The target was the L,D-transpeptidase of Enterococcus gallinarum.

Target sequence: MSISKQRVYIKSGDKVIYTMLCSTGTVFTPTPLGNFRIQQEKGSAFSGAAYYRSFKDHGVYLFHTVPTSIAWSTNSFSSVEGKKLGQRASHGCIRLAVPDAKWFYYNMPYNTPVKIVN

Starting nanobody (the binder), numbered sequentially along the chain: QVQLVESGGGLVQPGGSLRLSCAASGFTISNYWFNWYRQVPGQGLEWVTSIDPVGGTFYADSVKGRFTVSRDNPKSTVSLQMNSLKPEDTGVYYCMAAYVGRPPDRHWGQGTQVTVSS

Computed backbone of the complex, before any changes:
């Protein structure tokens, strides 16, 4: 995953098989750099977004959808916050487009390496 | 003032049980993710268990089947039932509350000592 490019690269071996537009944390609440792994914590919804997977601090840092417009919804999303996708806009979590977040939620294996660089 | 206070620690023989409580004040826990960590002297923090805002639970392999985490949102408490305790479970147990999707919005307790010894 690249902070400067605001992209998540899904790899199989050395090959990028899927590139996702994302939004990471702002300069003041940055997404951490380094090497992490997909953790076991996940869920279909929370008050601010949906389809989340944890990568750091067991539920604290997440991949998830763009913000929801209705709390605890999986199908009602903010168009205003969704238009910010590709810009640094979160509090440190990684926001994805809804189809990409669903794919990530259902398809990323536990313990998959996550590398976050500028 | 936001505060988390752990209680229920103590000295117990191997095979015994303890129930830890994490009492929150100064905020509403309904949108908060809770983690329990433990610290063995001379070692870093080890993640023990997590509970999401709707009661979904996650456990480290070392405690799975022996520990049960639960929450009571109206009473602003999270509990950790520890059964079949082993000497390896000895340490200072901390609860941590994190607002889901906002990694910087988190709070730590002061810890409670658990000692498992003959």
């Amino acid at each position: 995953m690249s902070i400067s490019k605001q992209r998540v690269y899904i790899k199989s071996g050395d090959k990028v098989i899927y590139t996702m537009l994302c939004s990471t944390g702002t300069v003041f609440t940055p997404t951490p750099l380094g090497n992490f792994r997909i953790q076991q914590e996940k869920g279909s919804a929370f008050s601010g977004a949906a389809y989340y997977r944890s990568f750091k601090d067991h539920g604290v840092y997440l991949f998830h959808t763009v913000p929801t417009s209705i709390a605890w919804s999986t199908n009602s999303f903010s168009s205003v916050e969704g238009k910010k996708l590709g810009q640094r806009a979160s509090h440190g979590c990684i926001r994805l487009a809804v189809p990409d977040a669903k794919w990530f939620y259902y398809n990323m294996p536990y313990n998959t390496p996550v590398k976050i660089v500028n | 003032q936001v505060q988390l206070v752990e209680s229920g620690g103590g000295l117990v023989q191997p095979g015994g049980s303890l129930r830890l409580s994490c009492a929150a004040s100064g905020f509403t826990i309904s949108n908060y993710w809770f983690n329990w960590y433990r610290q063995v002297p001379g070692q870093g923090l080890e993640w023990v268990t997590s509970i999401d805002p709707v009661g979904g639970t996650f456990y480290a392999d070392s405690v799975k089947g022996r520990f049960t985490v639960s929450r009571d949102n109206p009473k602003s408490t999270v509990s950790l039932q520890m059964n079949s305790l082993k000497p390896e479970d000895t340490g200072v147990y901390y609860c941590m509350a994190a607002y889901v999707g906002r990694p910087p919005d988190r709070h730590w307790g002061q810890g409670t000592q658990v000692t498992v010894s003959s």

The structures and effects described here were computed rather than measured, and remain unverified predictions.

## Variant 1: positions 52 and 101

The D52S+G101D change seemed to hurt predicted binding. In CDR3, D101 packed against target F46 and H64 and hydrogen-bonded to the latter, where glycine had only grazed the surface. In CDR2, serine made as little contact with target Y52 as aspartate had. Losses elsewhere, including the hydrogen bond from binder N31 to target S47, may have outweighed the gain.

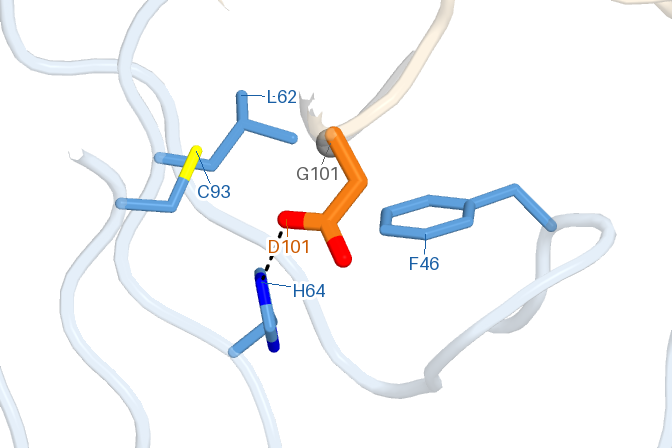
G101D beside target F46, L62, H64 and C93, with the old side chain gray, the new one orange and target residues blue. Throughout, dashed lines are the polar contacts of just the one model drawn; some don't hold up in repeat predictions, and the text doesn't count them.

## Variant 2: positions 100 and 102

Given V100I+R102Y, the model expected greatly diminished binding. In the starting CDR3, V100 lay against target F46 and R102 against target H91. The variant could not be placed reliably, so its contacts offered no explanation.

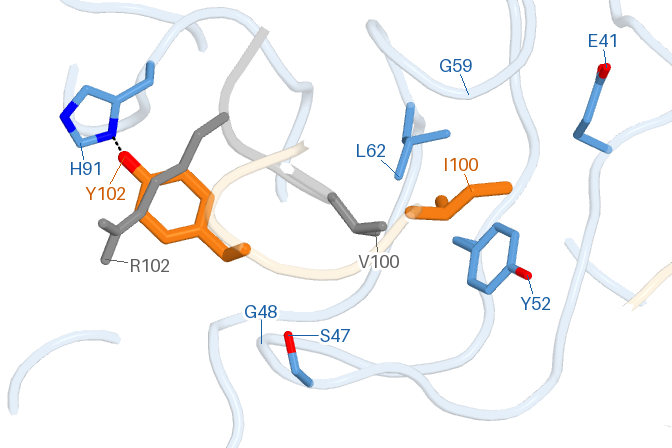
V100I+R102Y, with target residues including Y52, L62 and H91.

## Variant 3: positions 101 and 102

Following G101D+R102Y, the target was predicted to be bound less well than by the starting design. D101 again hydrogen-bonded to target H64, and tyrosine took over arginine's packing on target H91. However, binder P103 left target G92 and C93, and binder P104 left target H91, suggesting that the loop sat less snugly.

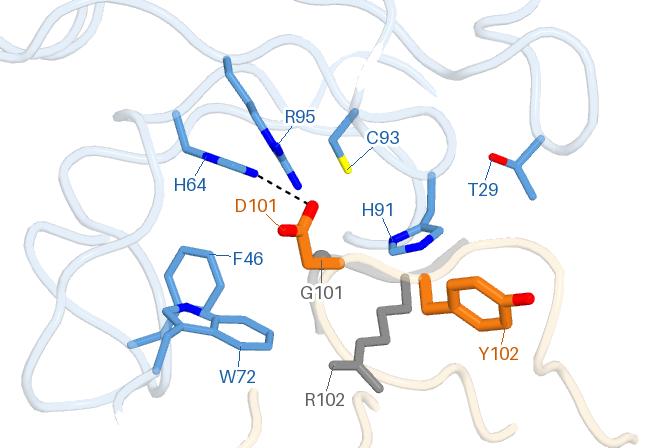
G101D+R102Y near target F46, H64, H91 and C93.

## Variant 4: positions 33, 54, 101 and 102

When W33F+V54G+G101D+R102Y was made, predicted binding went up, and this became the best design so far. In CDR1, F33 kept tryptophan's packing on target E41, Y52 and G59 but lost the packing and backbone hydrogen bond at target H58. G54 in CDR2 gave up most of valine's contact with target W72. D101 engaged target F46, H64 and C93, while Y102 rested on target H91. As in variant 3, binder D52 gained a hydrogen bond to target Y52.

Only W33F+V54G separated this design from variant 3, so that pair made the difference in this background. The smaller residues may have let the binder settle more closely, although their individual effects were not resolved.

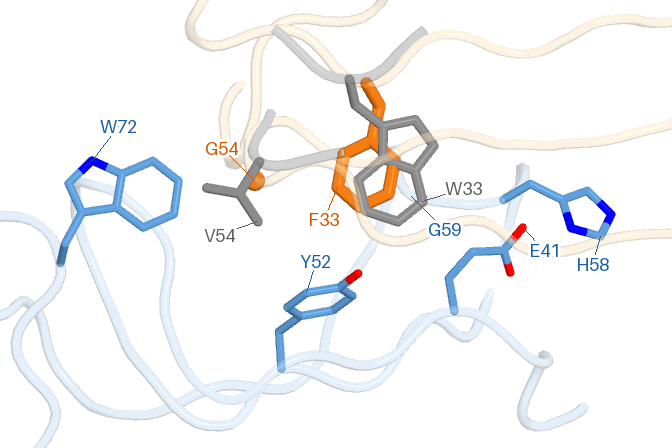
W33F+V54G near target E41, Y52, H58, G59 and W72.

## Variant 5: positions 100 and 104

With V100I+P104T, the binder was predicted to hold the target more firmly, and both substitutions were carried forward. Isoleucine, one carbon larger than valine, reached target L62 as well as F46, plausibly filling that hydrophobic patch better. T104 made no lasting contact, where proline had brushed target T29 and H91, but binder P103 regained target G92. Either substitution could have contributed. V100I and R102Y, unfavorable in variant 2, now coexisted, showing how much the surrounding sequence mattered.

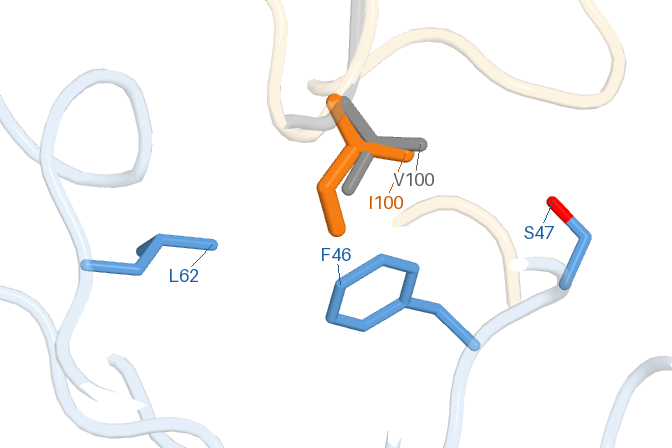
V100I beside target F46, S47 and L62.

## Variant 6: positions 50 and 58

The S50Y+F58V variant's predicted affinity sank far below that of the best design so far. In CDR2, Y50 replaced serine's hydrogen bond to target E41 with one to target Y52, and packed on target E41, H58 and G59. V58 kept phenylalanine's partners, target Q40 and E41. Binder F33 lost target E41 and Y52, suggesting that the bulky tyrosine had displaced it, and the backbone hydrogen bond from binder Y59 to target Q40 disappeared.

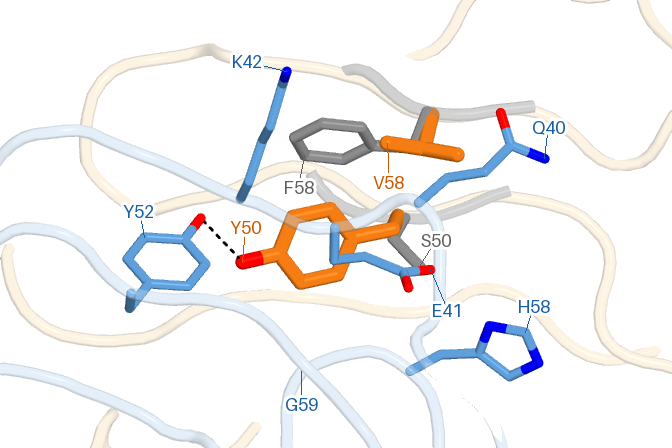
S50Y+F58V near target Q40, E41, Y52, H58 and G59.

## Variant 7: positions 33 and 54

The F33L+G54L change appeared to weaken predicted binding. L54 restored packing on target W72, but L33 retained only target G59, losing E41 and Y52. A flat aromatic ring probably spanned this surface better than a branched side chain, although a cost from enlarging position 54 could not be excluded.

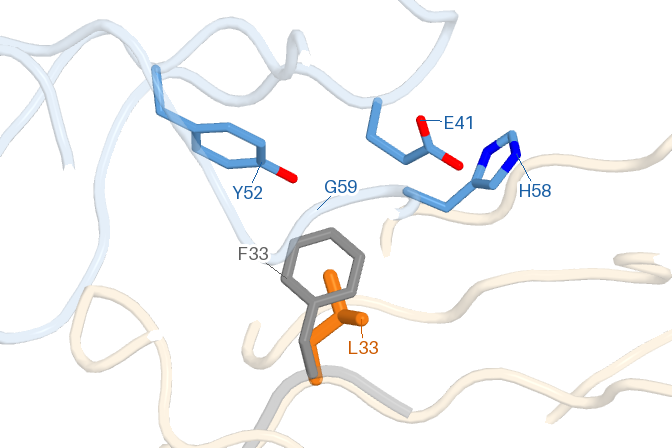
F33L beside target E41, Y52, H58 and G59.

## Variant 8: positions 35, 58, 59 and 102

Given N35Q+F58I+Y59F+Y102N, the expected binding was much poorer, and no dependable structure emerged. Binder N35 in CDR1 had hydrogen-bonded to the backbone of target H58, a geometry that the longer glutamine might not reproduce. The variant also removed the rings lying on target Q40, E41 and H91. Binder Y59 had bonded through its backbone, which phenylalanine could in principle preserve.

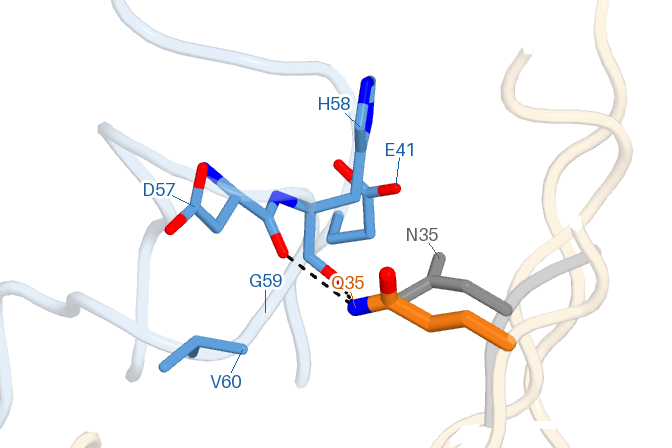
N35Q near target D57, H58, G59 and V60.

## Variant 9: positions 31, 35, 52 and 103

Following N31Q+N35F+D52E+P103S, the target was predicted to be bound far more weakly than by the best design so far, with no reliable placement. Binder N31, N35 and D52 had hydrogen-bonded to target S47, H58 and Y52, respectively, and each was lengthened or made nonpolar. Serine also replaced the rigid proline that had packed on target V60, Y61, H91 and G92. Any of these changes could have been responsible.

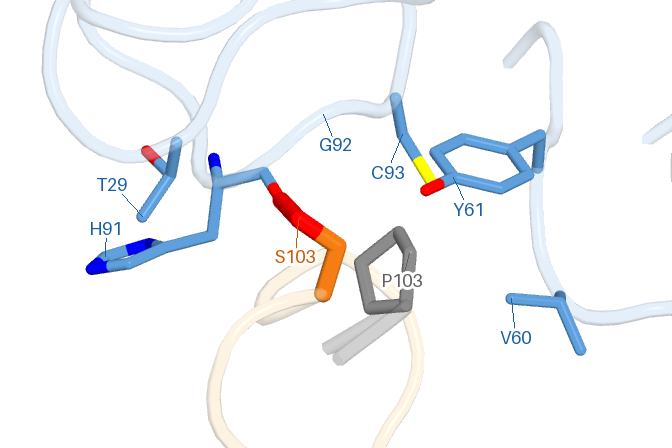
P103S near target V60, Y61, H91 and G92.

## Variant 10: positions 33, 58, 59 and 101

When F33N+F58Y+Y59R+D101R was introduced, computed binding fell sharply. N33 hydrogen-bonded to the backbone of target H58 but lost the ring's packing on target E41 and Y52. R101 traded the hydrogen bond to target H64 for one to the backbone of target S47, and brought a positive charge near target R95. Y58 added a bond to the backbone of target K42, and R59 kept the backbone bond to target Q40. The new bonds apparently did not offset the lost packing and likely repulsion.

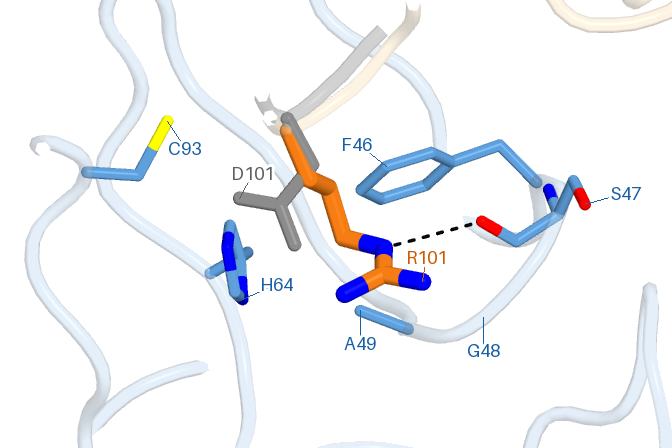
D101R near target F46, S47, G48 and H64.

## Variant 11: positions 33, 35, 52 and 58

With F33Y+N35D+D52Q+F58D, the binder was predicted to hold the target much less firmly and could not be positioned with confidence. The substitutions altered both residues that had engaged target Y52. They also put acidic side chains where binder N35 had met the backbone of target H58 and binder F58 had covered target E41. Repulsion from target D57 and E41 was a plausible cause.

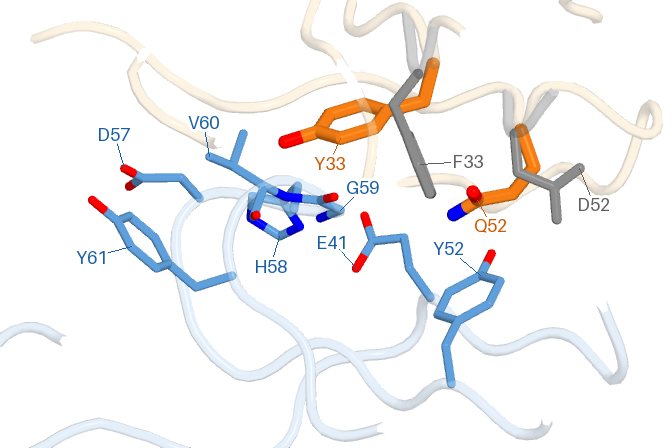
F33Y+D52Q laid onto the earlier design's pose, near target E41, Y52, H58 and G59.

## Variant 12: positions 35, 54, 58 and 102

The N35P+G54N+F58V+Y102D variant's modelled affinity dropped well below that of the best design so far. Proline, which cannot donate a hydrogen bond, lost asparagine's link to the backbone of target H58. N54 packed on target W72 and bonded to the backbone of target A45. V58 and D102 kept their predecessors' partners with smaller side chains, while binder D101 left target F46. As in variant 7, renewed contact with target W72 did not rescue the design.

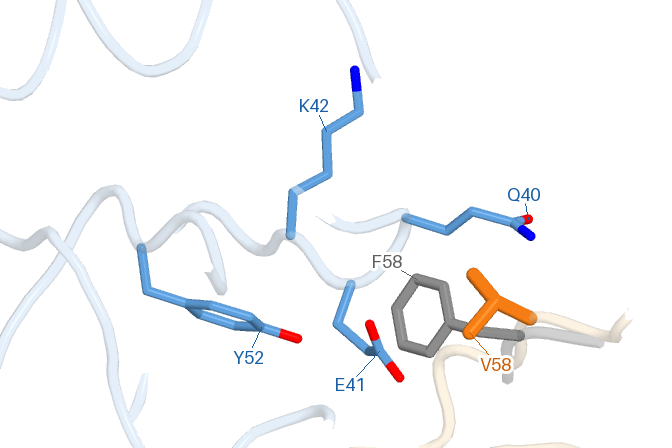
F58V beside target Q40, E41 and K42.

## Variant 13: positions 33, 52, 100 and 106

The F33L+D52G+I100K+R106I change seemed to damage predicted binding severely, leaving no trustworthy structure. It removed the ring and the hydrogen-bonding side chain that had met target Y52, and put a charge where isoleucine had covered target F46 and L62. It also eliminated the salt bridge from R106 in CDR3 to target D57. These likely costs could not be separated.

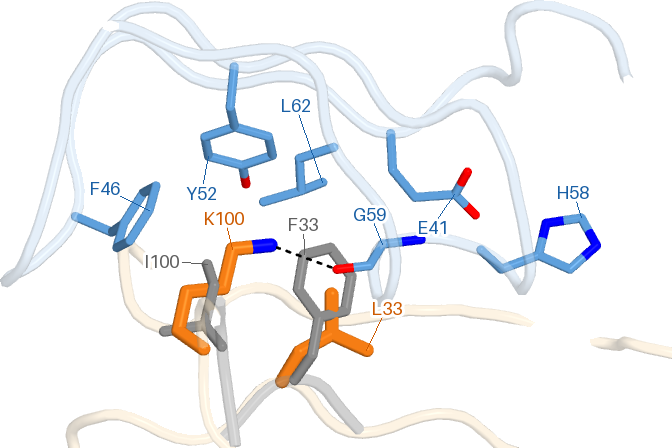
I100K+F33L near target E41, F46, Y52 and L62.

## Variant 14: positions 100 and 106

Given I100L+R106P, the model expected much weaker binding and found no convincing arrangement. Leucine preserved the hydrophobicity facing target F46 and L62, though with different branching. Proline could not replace arginine's salt bridge to target D57, was unlikely to reach target V60, and may have distorted CDR3. It seemed the more disruptive substitution, but was not tested alone.

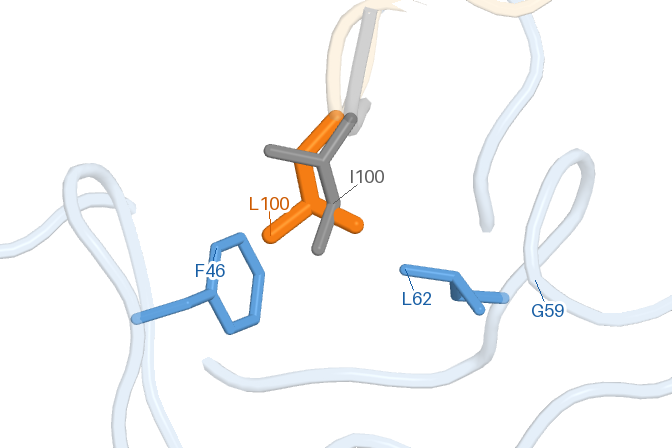
I100L beside target F46, G59 and L62.

## Variant 15: positions 33 and 58

Following F33T+F58D, the target was predicted to be bound far less well than by the best design so far, again without a reliable placement. Both rings that had packed on target E41 were gone. Threonine was probably too short to span target E41, Y52 and G59, and aspartate may have been repelled by the glutamate.

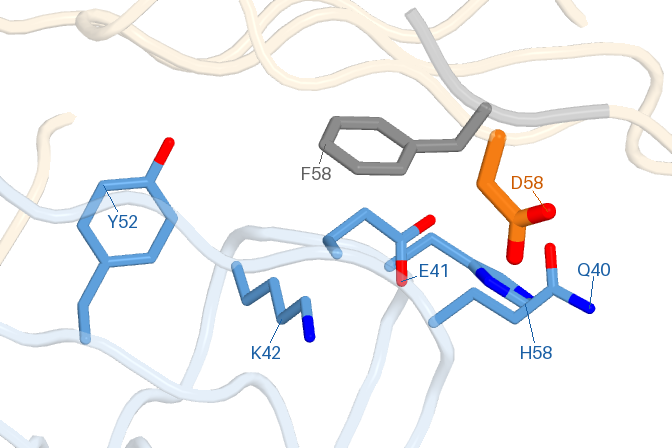
F58D near target Q40, E41 and K42.

## Variant 16: positions 100 and 101

When I100V+D101G restored two starting residues, predicted binding went down. V100 kept target F46 but no longer reached L62. G101 lost aspartate's packing on target F46 and H64 and the hydrogen bond to H64, only skimming target H91 and C93. This supported a joint contribution from I100 and D101 in this background.

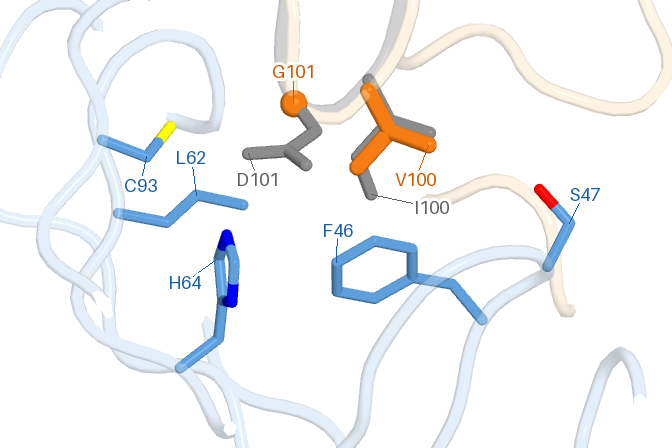
D101G+I100V near target F46, L62, H64 and C93.

## The design and its target

The best design overall was variant 5, carrying W33F+V54G+V100I+G101D+R102Y+P104T. It was predicted to bind far better than the starting nanobody, with moderate confidence in the modelled interface.

Final sequence: QVQLVESGGGLVQPGGSLRLSCAASGFTISNYFFNWYRQVPGQGLEWVTSIDPGGGTFYADSVKGRFTVSRDNPKSTVSLQMNSLKPEDTGVYYCMAAYIDYPTDRHWGQGTQVTVSS

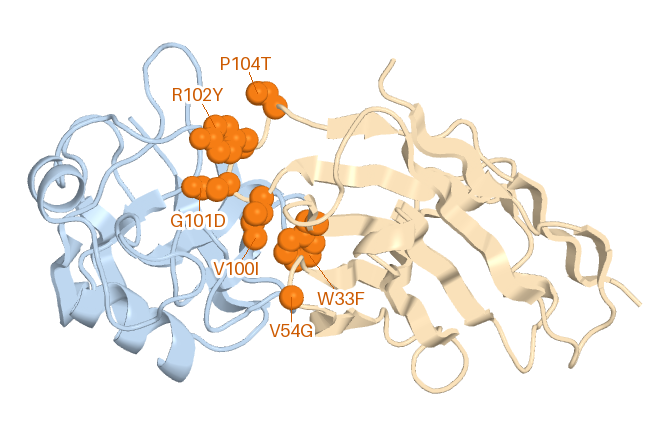
The final complex, with the target pale blue, the binder pale orange and side chains that differ from the start as orange spheres.

In CDR1 and CDR2, the predictions favored phenylalanine at binder positions 33 and 58, covering target Q40, E41, Y52 and G59, together with glycine at position 54. Short polar side chains at binder positions 31, 35, 50 and 52 supplied hydrogen bonds to target S47, the H58 backbone, E41 and Y52, respectively. Binder W47, P53 and the Y59 backbone provided further support.

In CDR3, the predictions favored isoleucine at position 100 against target F46 and L62, and aspartate at 101 bonding to target H64, although neither helped in every background. Binder Y102 and P103 covered the region around target H91, and binder R106 paired with target D57.

The predictions argued against losing the rings at binder positions 33 and 58, adding bulk at 50, or replacing N35 or R106. They also disfavored a negative charge beside target E41 or a positive one near target R95. Because every variant combined substitutions, these preferences were inferred from groups of changes rather than established residue by residue.